Side-chain swaps in a minibinder against a Pinctada imbricata fucolectin

The site posed a problem of mixed chemistry: leucine, isoleucine and tyrosine side chains lay among charged and polar groups, across strands and loops. Covering such a surface means displacing water from both kinds of group. The target was the fucolectin tachylectin-4 pentraxin-1 domain-containing protein of Pinctada imbricata, possibly a single domain of it, and the binder had 84 residues.

Target sequence: MFETYYHTHLGNMSNLAYKKLTLQSSTFQNKRGRILSSDKAVDGINITNNEVHSCASTMEEARPYWYVDLGQEYCLKYVEIANRGDCCAQRLHDVEVTVAGHYKDFKKLCGFFKGPGTAGQIVVLNCPLKTKGRYVKIQIVDGIENFLTLCEVRVIGK

Starting binder: MKRKAVKITEEELKKLKEGLKKGEIELLVYRKDGKLYVVRRKKNGEKPKYPKLKKDDKFVVINKNVESDEEADRIFDFLNIKVK

A model of the two together, with the target as the first chain:
Amino acid sequence: MFETYYHTHLGNMSNLAYKKLTLQSSTFQNKRGRILSSDKAVDGINITNNEVHSCASTMEEARPYWYVDLGQEYCLKYVEIANRGDCCAQRLHDVEVTVAGHYKDFKKLCGFFKGPGTAGQIVVLNCPLKTKGRYVKIQIVDGIENFLTLCEVRVIGK
Amino acid sequence: MKRKAVKITEEELKKLKEGLKKGEIELLVYRKDGKLYVVRRKKNGEKPKYPKLKKDDKFVVINKNVESDEEADRIFDFLNIKVK
Repeated sequence: MFETYYHTHLGNMSNLAYKKLTLQSSTFQNKRGRILSSDKAVDGINITNNEVHSCASTMEEARPYWYVDLGQEYCLKYVEIANRGDCCAQRLHDVEVTVAGHYKDFKKLCGFFKGPGTAGQIVVLNCPLKTKGRYVKIQIVDGIENFLTLCEVRVIGK
Repeated sequence: MKRKAVKITEEELKKLKEGLKKGEIELLVYRKDGKLYVVRRKKNGEKPKYPKLKKDDKFVVINKNVESDEEADRIFDFLNIKVK
């Protein structure tokens, strides 16, 4: 009974971030030349072992960020973050997810993840009701130098 | 450390924007000294030479065509590209 009600309310929601244009504050390149570019977070490959499939990662810096341009305004329900599973999972903490209609105006809070993350954790952050936006930003905000590593980001909405 | 703007002419900006929209550009790298490195796809399908990234580099990987002037302008703003 309740499951039917849930299904009806979820409607035609999909992952809006799949292969969309992304940017990040900096980009890590390892000694072997492998580039952990921002697009790795939206390639649809939910592998959290960075040695098997590259995640997106910034360099070590204060307040590292990543964002996606969904291409148009959508009604946003929640954001999923696949955390790194092969090491360093605790780096994901004090994560703010914000939403904007314009890429210079990330003022609407979707959610906050205190962390620390665990290996391969799928972090789910529910946006407030009636959250609309075109841009979604993920940022570590405690002001301490850190890497932002995102193995997959899904933005669920319609 | 403050980033220097990349200064280009209106003609260069127009060409860069058109290259983005036609899918001719694979990667843009902006360094804090104001230099812009443009990695273009080769017509013969060969892999172009990629720069070694530095810690403070900003860059955008172009996996899909840039579909509008607005998208291009967001990339330019992110990379601090200004008309001189």

All structures and outcomes here were predicted by computation, and none was measured experimentally. Each design was made from the parent, meaning the best design up to that point. Every swap was in the binder.

1. Leucine went in place of Glu71, which sat on the binder's second helix near the like charge of target Asp69. Versus the parent, the design was predicted to bind worse. It had no reliable pose, so why removing an apparent repulsion hurt remained unexplained.

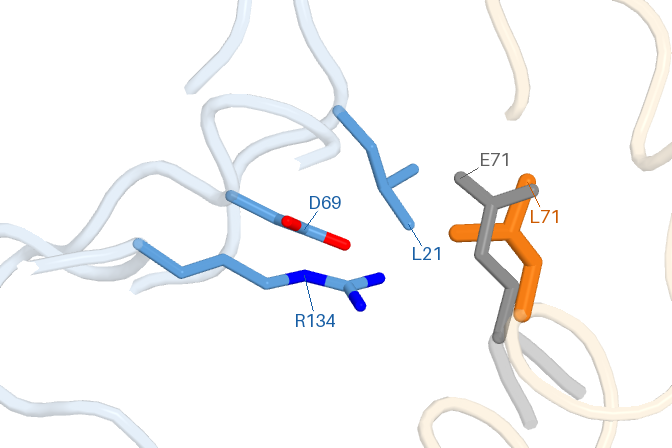
Leucine in place of Glu71, with the old side chain gray, the new one orange, and target Leu21, Asp69 and Arg134 blue. Throughout, dashed lines are the polar contacts of just the one model drawn; the description keeps to bonds found in a majority of the models.

2. Proline went in place of Lys64, a loop residue resting on target Lys19, and valine in place of Glu71, near target Asp69. The predicted change in binding was a large decrease, and the binder's placement became uncertain. Proline restricts the backbone and valine suits helices poorly, so either could have contributed.

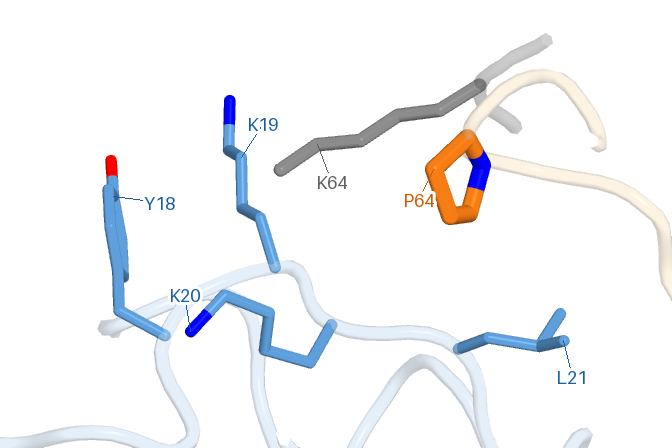
Proline in place of Lys64, with target Tyr18, Lys19, Lys20 and Leu21.

3. Threonine in place of Lys64 changed only the loop residue touching target Lys19. The modelled complex appeared less stable than the parent's. No dependable contacts emerged, but a short, branched side chain may have lacked lysine's reach.

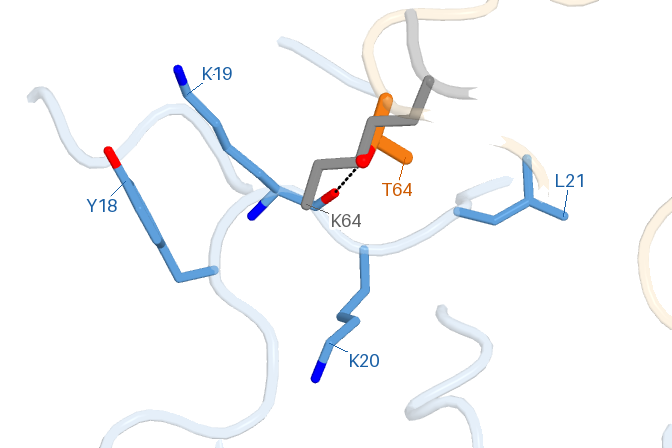
Threonine in place of Lys64, beside target residues Tyr18 through Leu21.

4. Glutamine in place of Lys64 came with leucine in place of Glu71, altering the neighbours of target Lys19 and Asp69. The target was predicted to be engaged worse than by the parent, with no well-defined pose. The leucine had already been unfavorable alone, leaving glutamine's effect unclear.

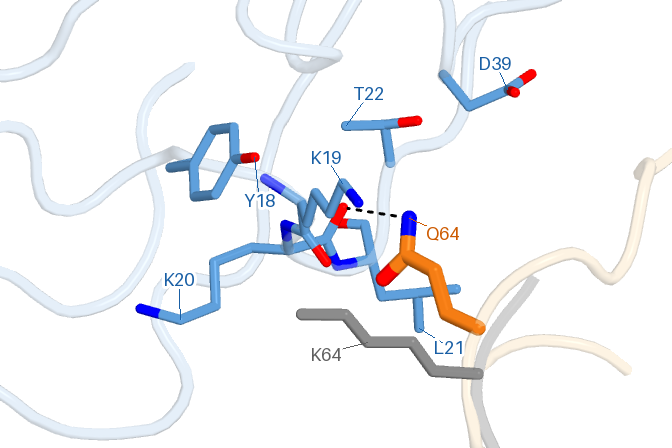
Glutamine in place of Lys64, with target Tyr18 through Thr22 and Asp39.

5. This design had valine in place of Leu27, tyrosine in place of Arg74 and lysine in place of Asp77. Leu27, on the second strand, had no steady target contact. From the second helix, Arg74 lay against target Tyr103 and Tyr135, hydrogen-bonded to the latter and formed a salt bridge with target Asp69. Binder Asp77 touched target Tyr103 and paired with Lys104. Versus the parent, predicted binding was worse, and the pose was unresolved. Removing both salt bridges, or setting lysine opposite lysine, was a plausible cause.

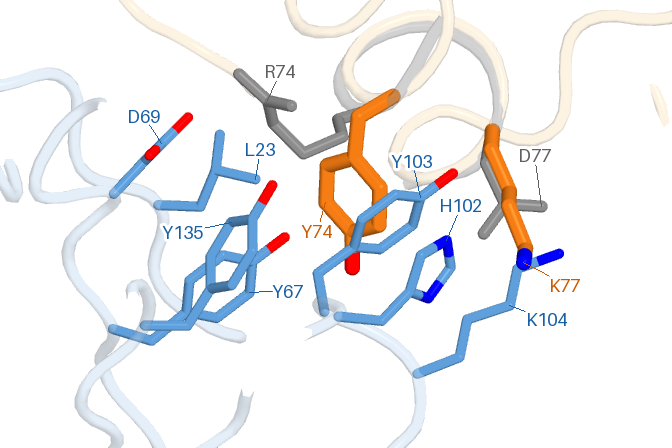
Tyrosine in place of Arg74 and lysine in place of Asp77, overlaid on the parent's pose with target Asp69, Tyr103, Lys104 and Tyr135.

6. Tyrosine went in place of Lys64, beside target Lys19, and leucine in place of Arg74, the partner of target Asp69, Tyr103 and Tyr135. Computed binding showed a large decrease. Without a trustworthy pose, the loss could not be traced to either swap.

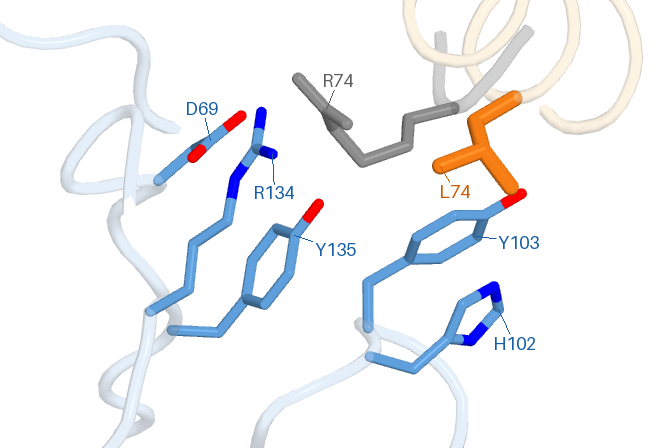
Leucine in place of Arg74, overlaid on the parent's pose with target Asp69, Tyr103, Arg134 and Tyr135.

7. Tyrosines went in place of Lys64 and Glu71, next to target Lys19 and Asp69 respectively. Carrying both rings, the modelled complex appeared less stable than the parent's and had no settled arrangement. Added bulk or lost charge might have mattered. The starting binder remained the parent.

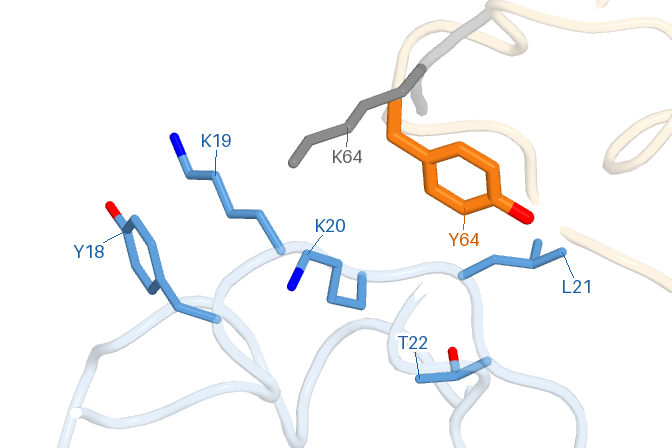
Tyrosine in place of Lys64, with target residues Tyr18 through Thr22.

8. Alanine went in place of Phe59, which lay against target Thr27 and Ile35 from the fourth strand, and glutamate in place of Asp73, which grazed target Tyr103 from the second helix. The target was predicted to be engaged better than by the parent, and both swaps were kept. Ala59 only brushed Thr27, and Glu73 had no lasting contact. New hydrogen bonds joined the binder's Pro51 backbone to target Gln29 and binder Asp77 to target Tyr103, while binder Lys55 and Phe78 left target Met59 and Gln24, respectively. Removing the ring may have let the binder reseat, although neither swap was tested alone.

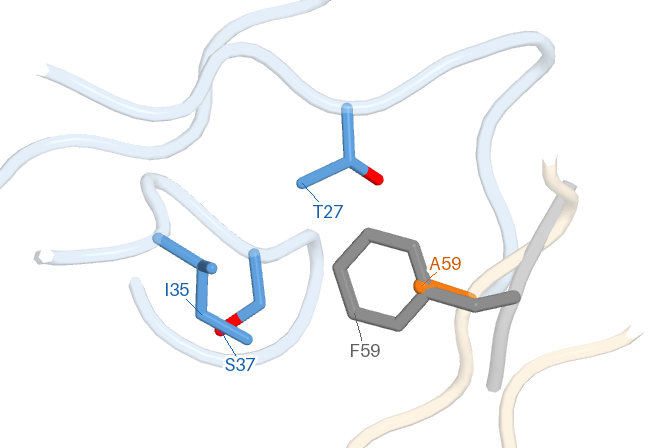
Alanine in place of Phe59, with target Thr27, Ile35 and Ser37.

9. Phenylalanine went in place of Tyr50, a loop residue leaning on target Ile35. The design was predicted to bind about as well as the parent and was not kept. The ring still met Ile35, suggesting that the hydroxyl added little to this nonpolar contact.

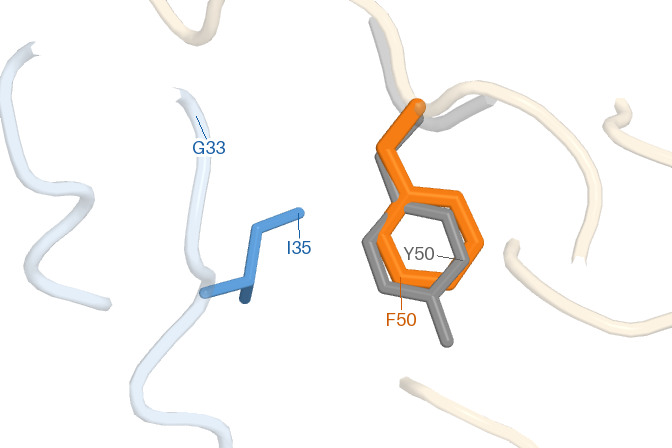
Phenylalanine in place of Tyr50, with target Gly33 and Ile35.

10. Arginine went in place of Tyr30, a second-strand residue without a regular target partner. Predicted binding was essentially unchanged, so the parent stayed. Arg30 also made no steady contact. Hydrogen bonds appeared from binder Lys58 to the target's Ser25 backbone and from binder Asn63 to target Asp39, without evident benefit.

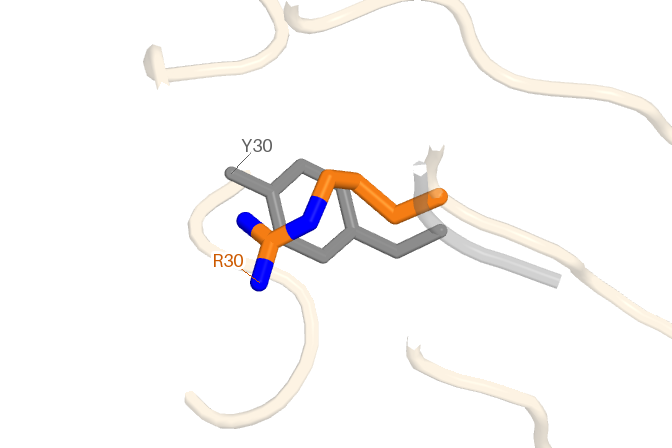
Arginine in place of Tyr30, with no target residue near enough to draw.

11. Three loop positions changed: glutamate in place of Tyr50, glycine in place of Leu53 and glutamate in place of Lys64. Tyr50 touched target Ile35, and Lys64 now rested on target Lys20. Leu53 covered target Thr27, Gln29 and Ile35, with a backbone hydrogen bond to Gln29. The modelled complex appeared far less stable than the parent's and lacked a credible pose. Stripping nonpolar cover from Ile35 could have contributed, as could the loop's added flexibility or the charge reversal at binder position 64.

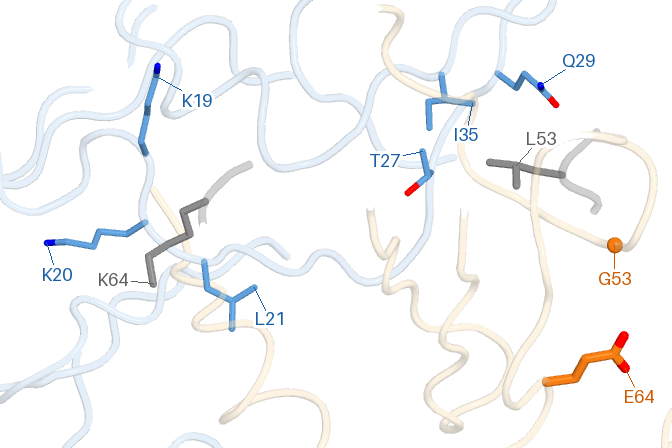
Glycine in place of Leu53 and glutamate in place of Lys64, overlaid on the parent's pose with target Lys20, Thr27, Gln29 and Ile35.

12. Alanine went in place of Gly19, glutamate in place of the binder's Asp69, and methionine in place of Arg74. The first two were helix positions without steady target contacts. Arg74 met target Asp69, Tyr103 and Tyr135, close to the like charge of target Arg134. The target was predicted to be engaged far better than by the parent, and all three swaps were carried forward. Ala19 and Glu69 stayed out of the interface, while Met74 nestled among target Leu21, Leu23, Tyr67, Asp69, Tyr103 and Tyr135. The hydrogen bonds seen in design 10 appeared again, binder Lys64 reached target Leu21, and binder Leu53 lost its packing against target Thr27 and Gln29. A flexible, uncharged side chain probably suited this leucine- and tyrosine-rich patch, though the accompanying swaps, both favorable to helices, may have shared the credit.

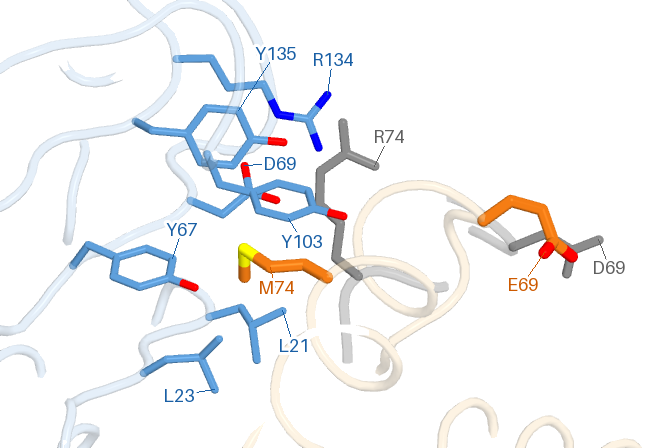
Methionine in place of Arg74 and glutamate in place of binder Asp69, with target Leu21, Leu23, Tyr67, Asp69, Tyr103 and Tyr135.

13. Methionine went in place of Asp77, which hydrogen-bonded to target Tyr103 and formed a salt bridge with target Lys104. Versus the parent, the design was predicted to bind far worse. Met77 touched both residues but made neither polar interaction, suggesting that packing could not replace the carboxylate.

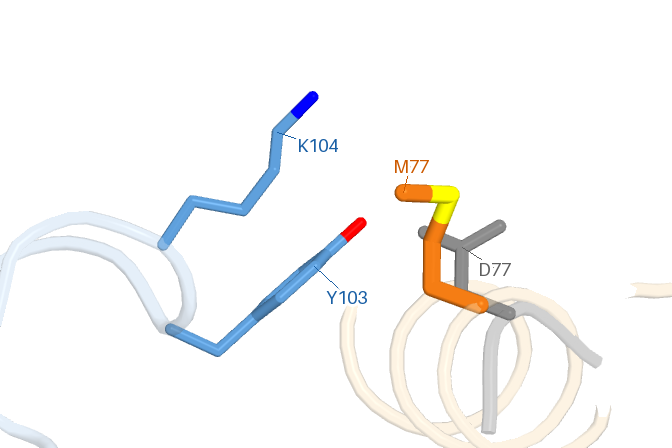
Methionine in place of Asp77, with target Tyr103 and Lys104.

14. Arginine in place of Tyr30 was tried on the current parent, where the tyrosine again had no steady target contact. The predicted change in binding was an increase, and this design became the parent. Arg30 found no target partner, but binder Leu27 reached target Ile35, and binder Leu53 regained its packing on target Thr27 and Gln29. Binder Asn63 lost its hydrogen bond to target Asp39, and binder Glu70 its packing and salt bridge with target Arg134. The benefit seemed indirect and, given design 10, dependent on the surrounding sequence.

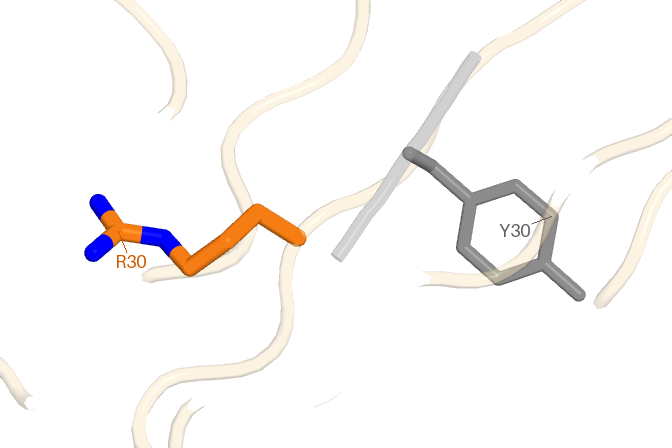
Arginine in place of Tyr30, with the old binder overlaid on the new pose and no target residue close enough to draw.

15. The second helix received tyrosine in place of Glu70, aspartate in place of Glu71 and tryptophan in place of Phe78. Glu70 had skimmed target Arg134, Glu71 had touched target Leu21 near Asp69, and Phe78 had covered target Leu23 and Gln24. The modelled complex appeared less stable than the parent's. Tyr70 met target His102 and Arg134, Asp71 formed a salt bridge with Arg134, and Trp78 kept Leu23 while hydrogen-bonding to target Tyr65. These gains may not have repaid the packing lost on Leu21 and Gln24.

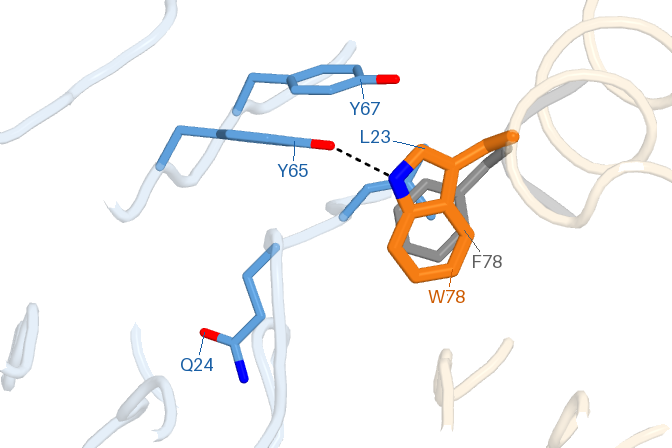
Tryptophan in place of Phe78, with target Leu23, Gln24, Tyr65 and Tyr67.

16. Phenylalanine went in place of Tyr50, beside target Ile35; tryptophan in place of Val61, a fourth-strand residue against target Ser37 and Asp39; and leucine in place of Phe78, over target Leu23 and Gln24. The target was predicted to be engaged far worse than by the parent. Phe50 kept Ile35, Trp61 met Ile35 and Ser37, and Leu78 held only Leu23. Binder Leu27 and Leu53 lost Ile35, and binder Pro51 lost its hydrogen bond to target Gln29. The bulky indole may have displaced them, though its effect was not isolated.

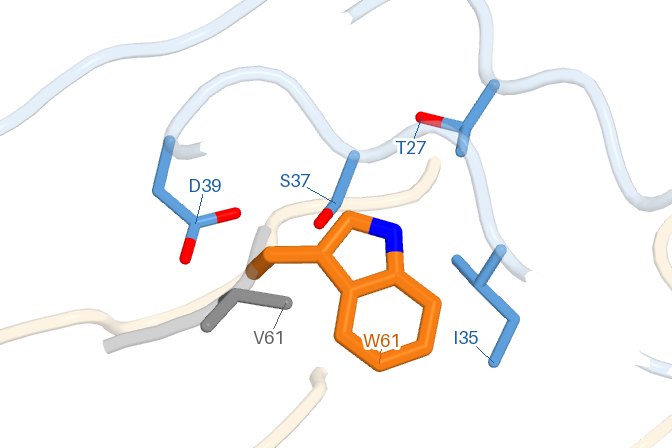
Tryptophan in place of Val61, with target Thr27, Ile35, Ser37 and Asp39.

17. Aspartate went in place of Val61, the contact for target Ser37 and Asp39. Versus the parent, predicted binding was far worse. The binder could not be placed reliably, but a carboxylate there would probably have been costly to dehydrate and repelled by Asp39.

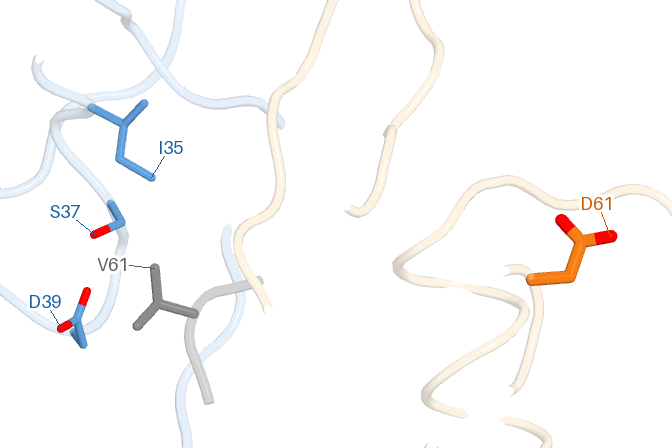
Aspartate in place of Val61, overlaid on the parent's pose with target Ile35, Ser37 and Asp39.

18. Serine went in place of Met74, which spanned the target's leucine and tyrosine patch. Computed binding decreased, and the parent stayed. Ser74 touched only target Tyr103, although binder Glu70 recovered its salt bridge with target Arg134. This single swap supported the inference that methionine's nonpolar reach mattered.

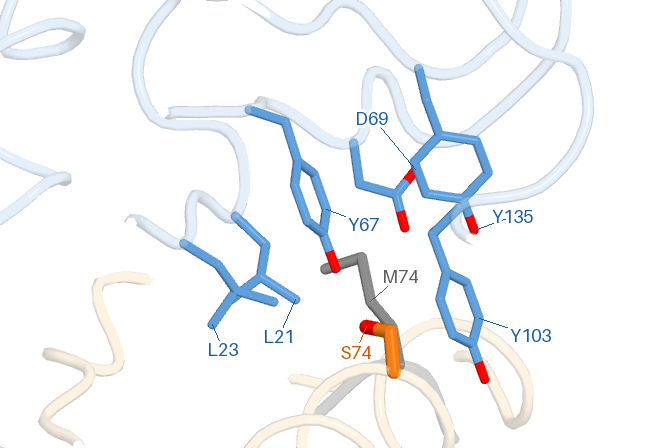
Serine in place of Met74, with target Leu21, Leu23, Tyr67, Asp69, Tyr103 and Tyr135.

Design 14 was the best overall, with a confidently modelled interface and far better predicted binding than the start. Its changed residues were Ala19, Arg30, Ala59, Glu69, Glu73 and Met74.

Final binder: MKRKAVKITEEELKKLKEALKKGEIELLVRRKDGKLYVVRRKKNGEKPKYPKLKKDDKAVVINKNVESEEEAEMIFDFLNIKVK

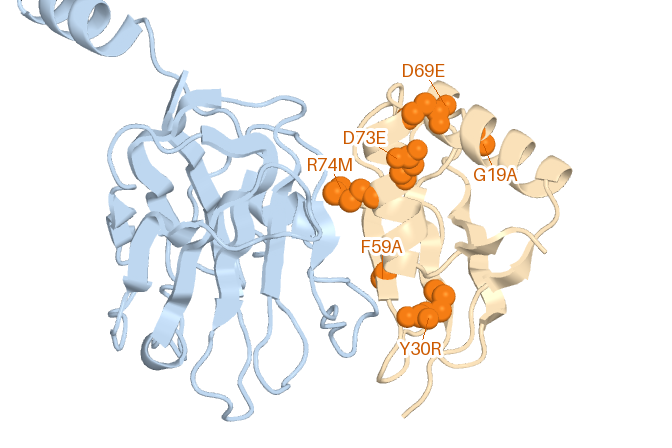
The whole final complex, with the target pale blue, the binder pale orange and the side chains that differ from the start as orange spheres.

The predictions favored a binder whose second helix laid nonpolar side chains across the target's strands: a long, flexible Met74 among the leucines and tyrosines, Ile75 on target Leu21, and Phe78 on target Leu23 and Gln24. Beside these, they favored a carboxylate at binder position 77 for target Tyr103 and Lys104. On the fourth strand, binder Val60 covered target Leu23, and a small, uncharged Val61 suited target Ser37 and Asp39. Binder Leu27, Leu53 and an aromatic ring at position 50 gathered around target Ile35, while the loop backbone hydrogen-bonded to target Gln29.

The predictions disfavored aspartate at binder position 61, serine at 74 and methionine at 77. From combined swaps only, they also argued against great bulk at 61 and against stripping the cover from target Ile35. They favored keeping binder Lys64 and Glu71 beside target Leu21, since every design that replaced either had weaker predicted binding.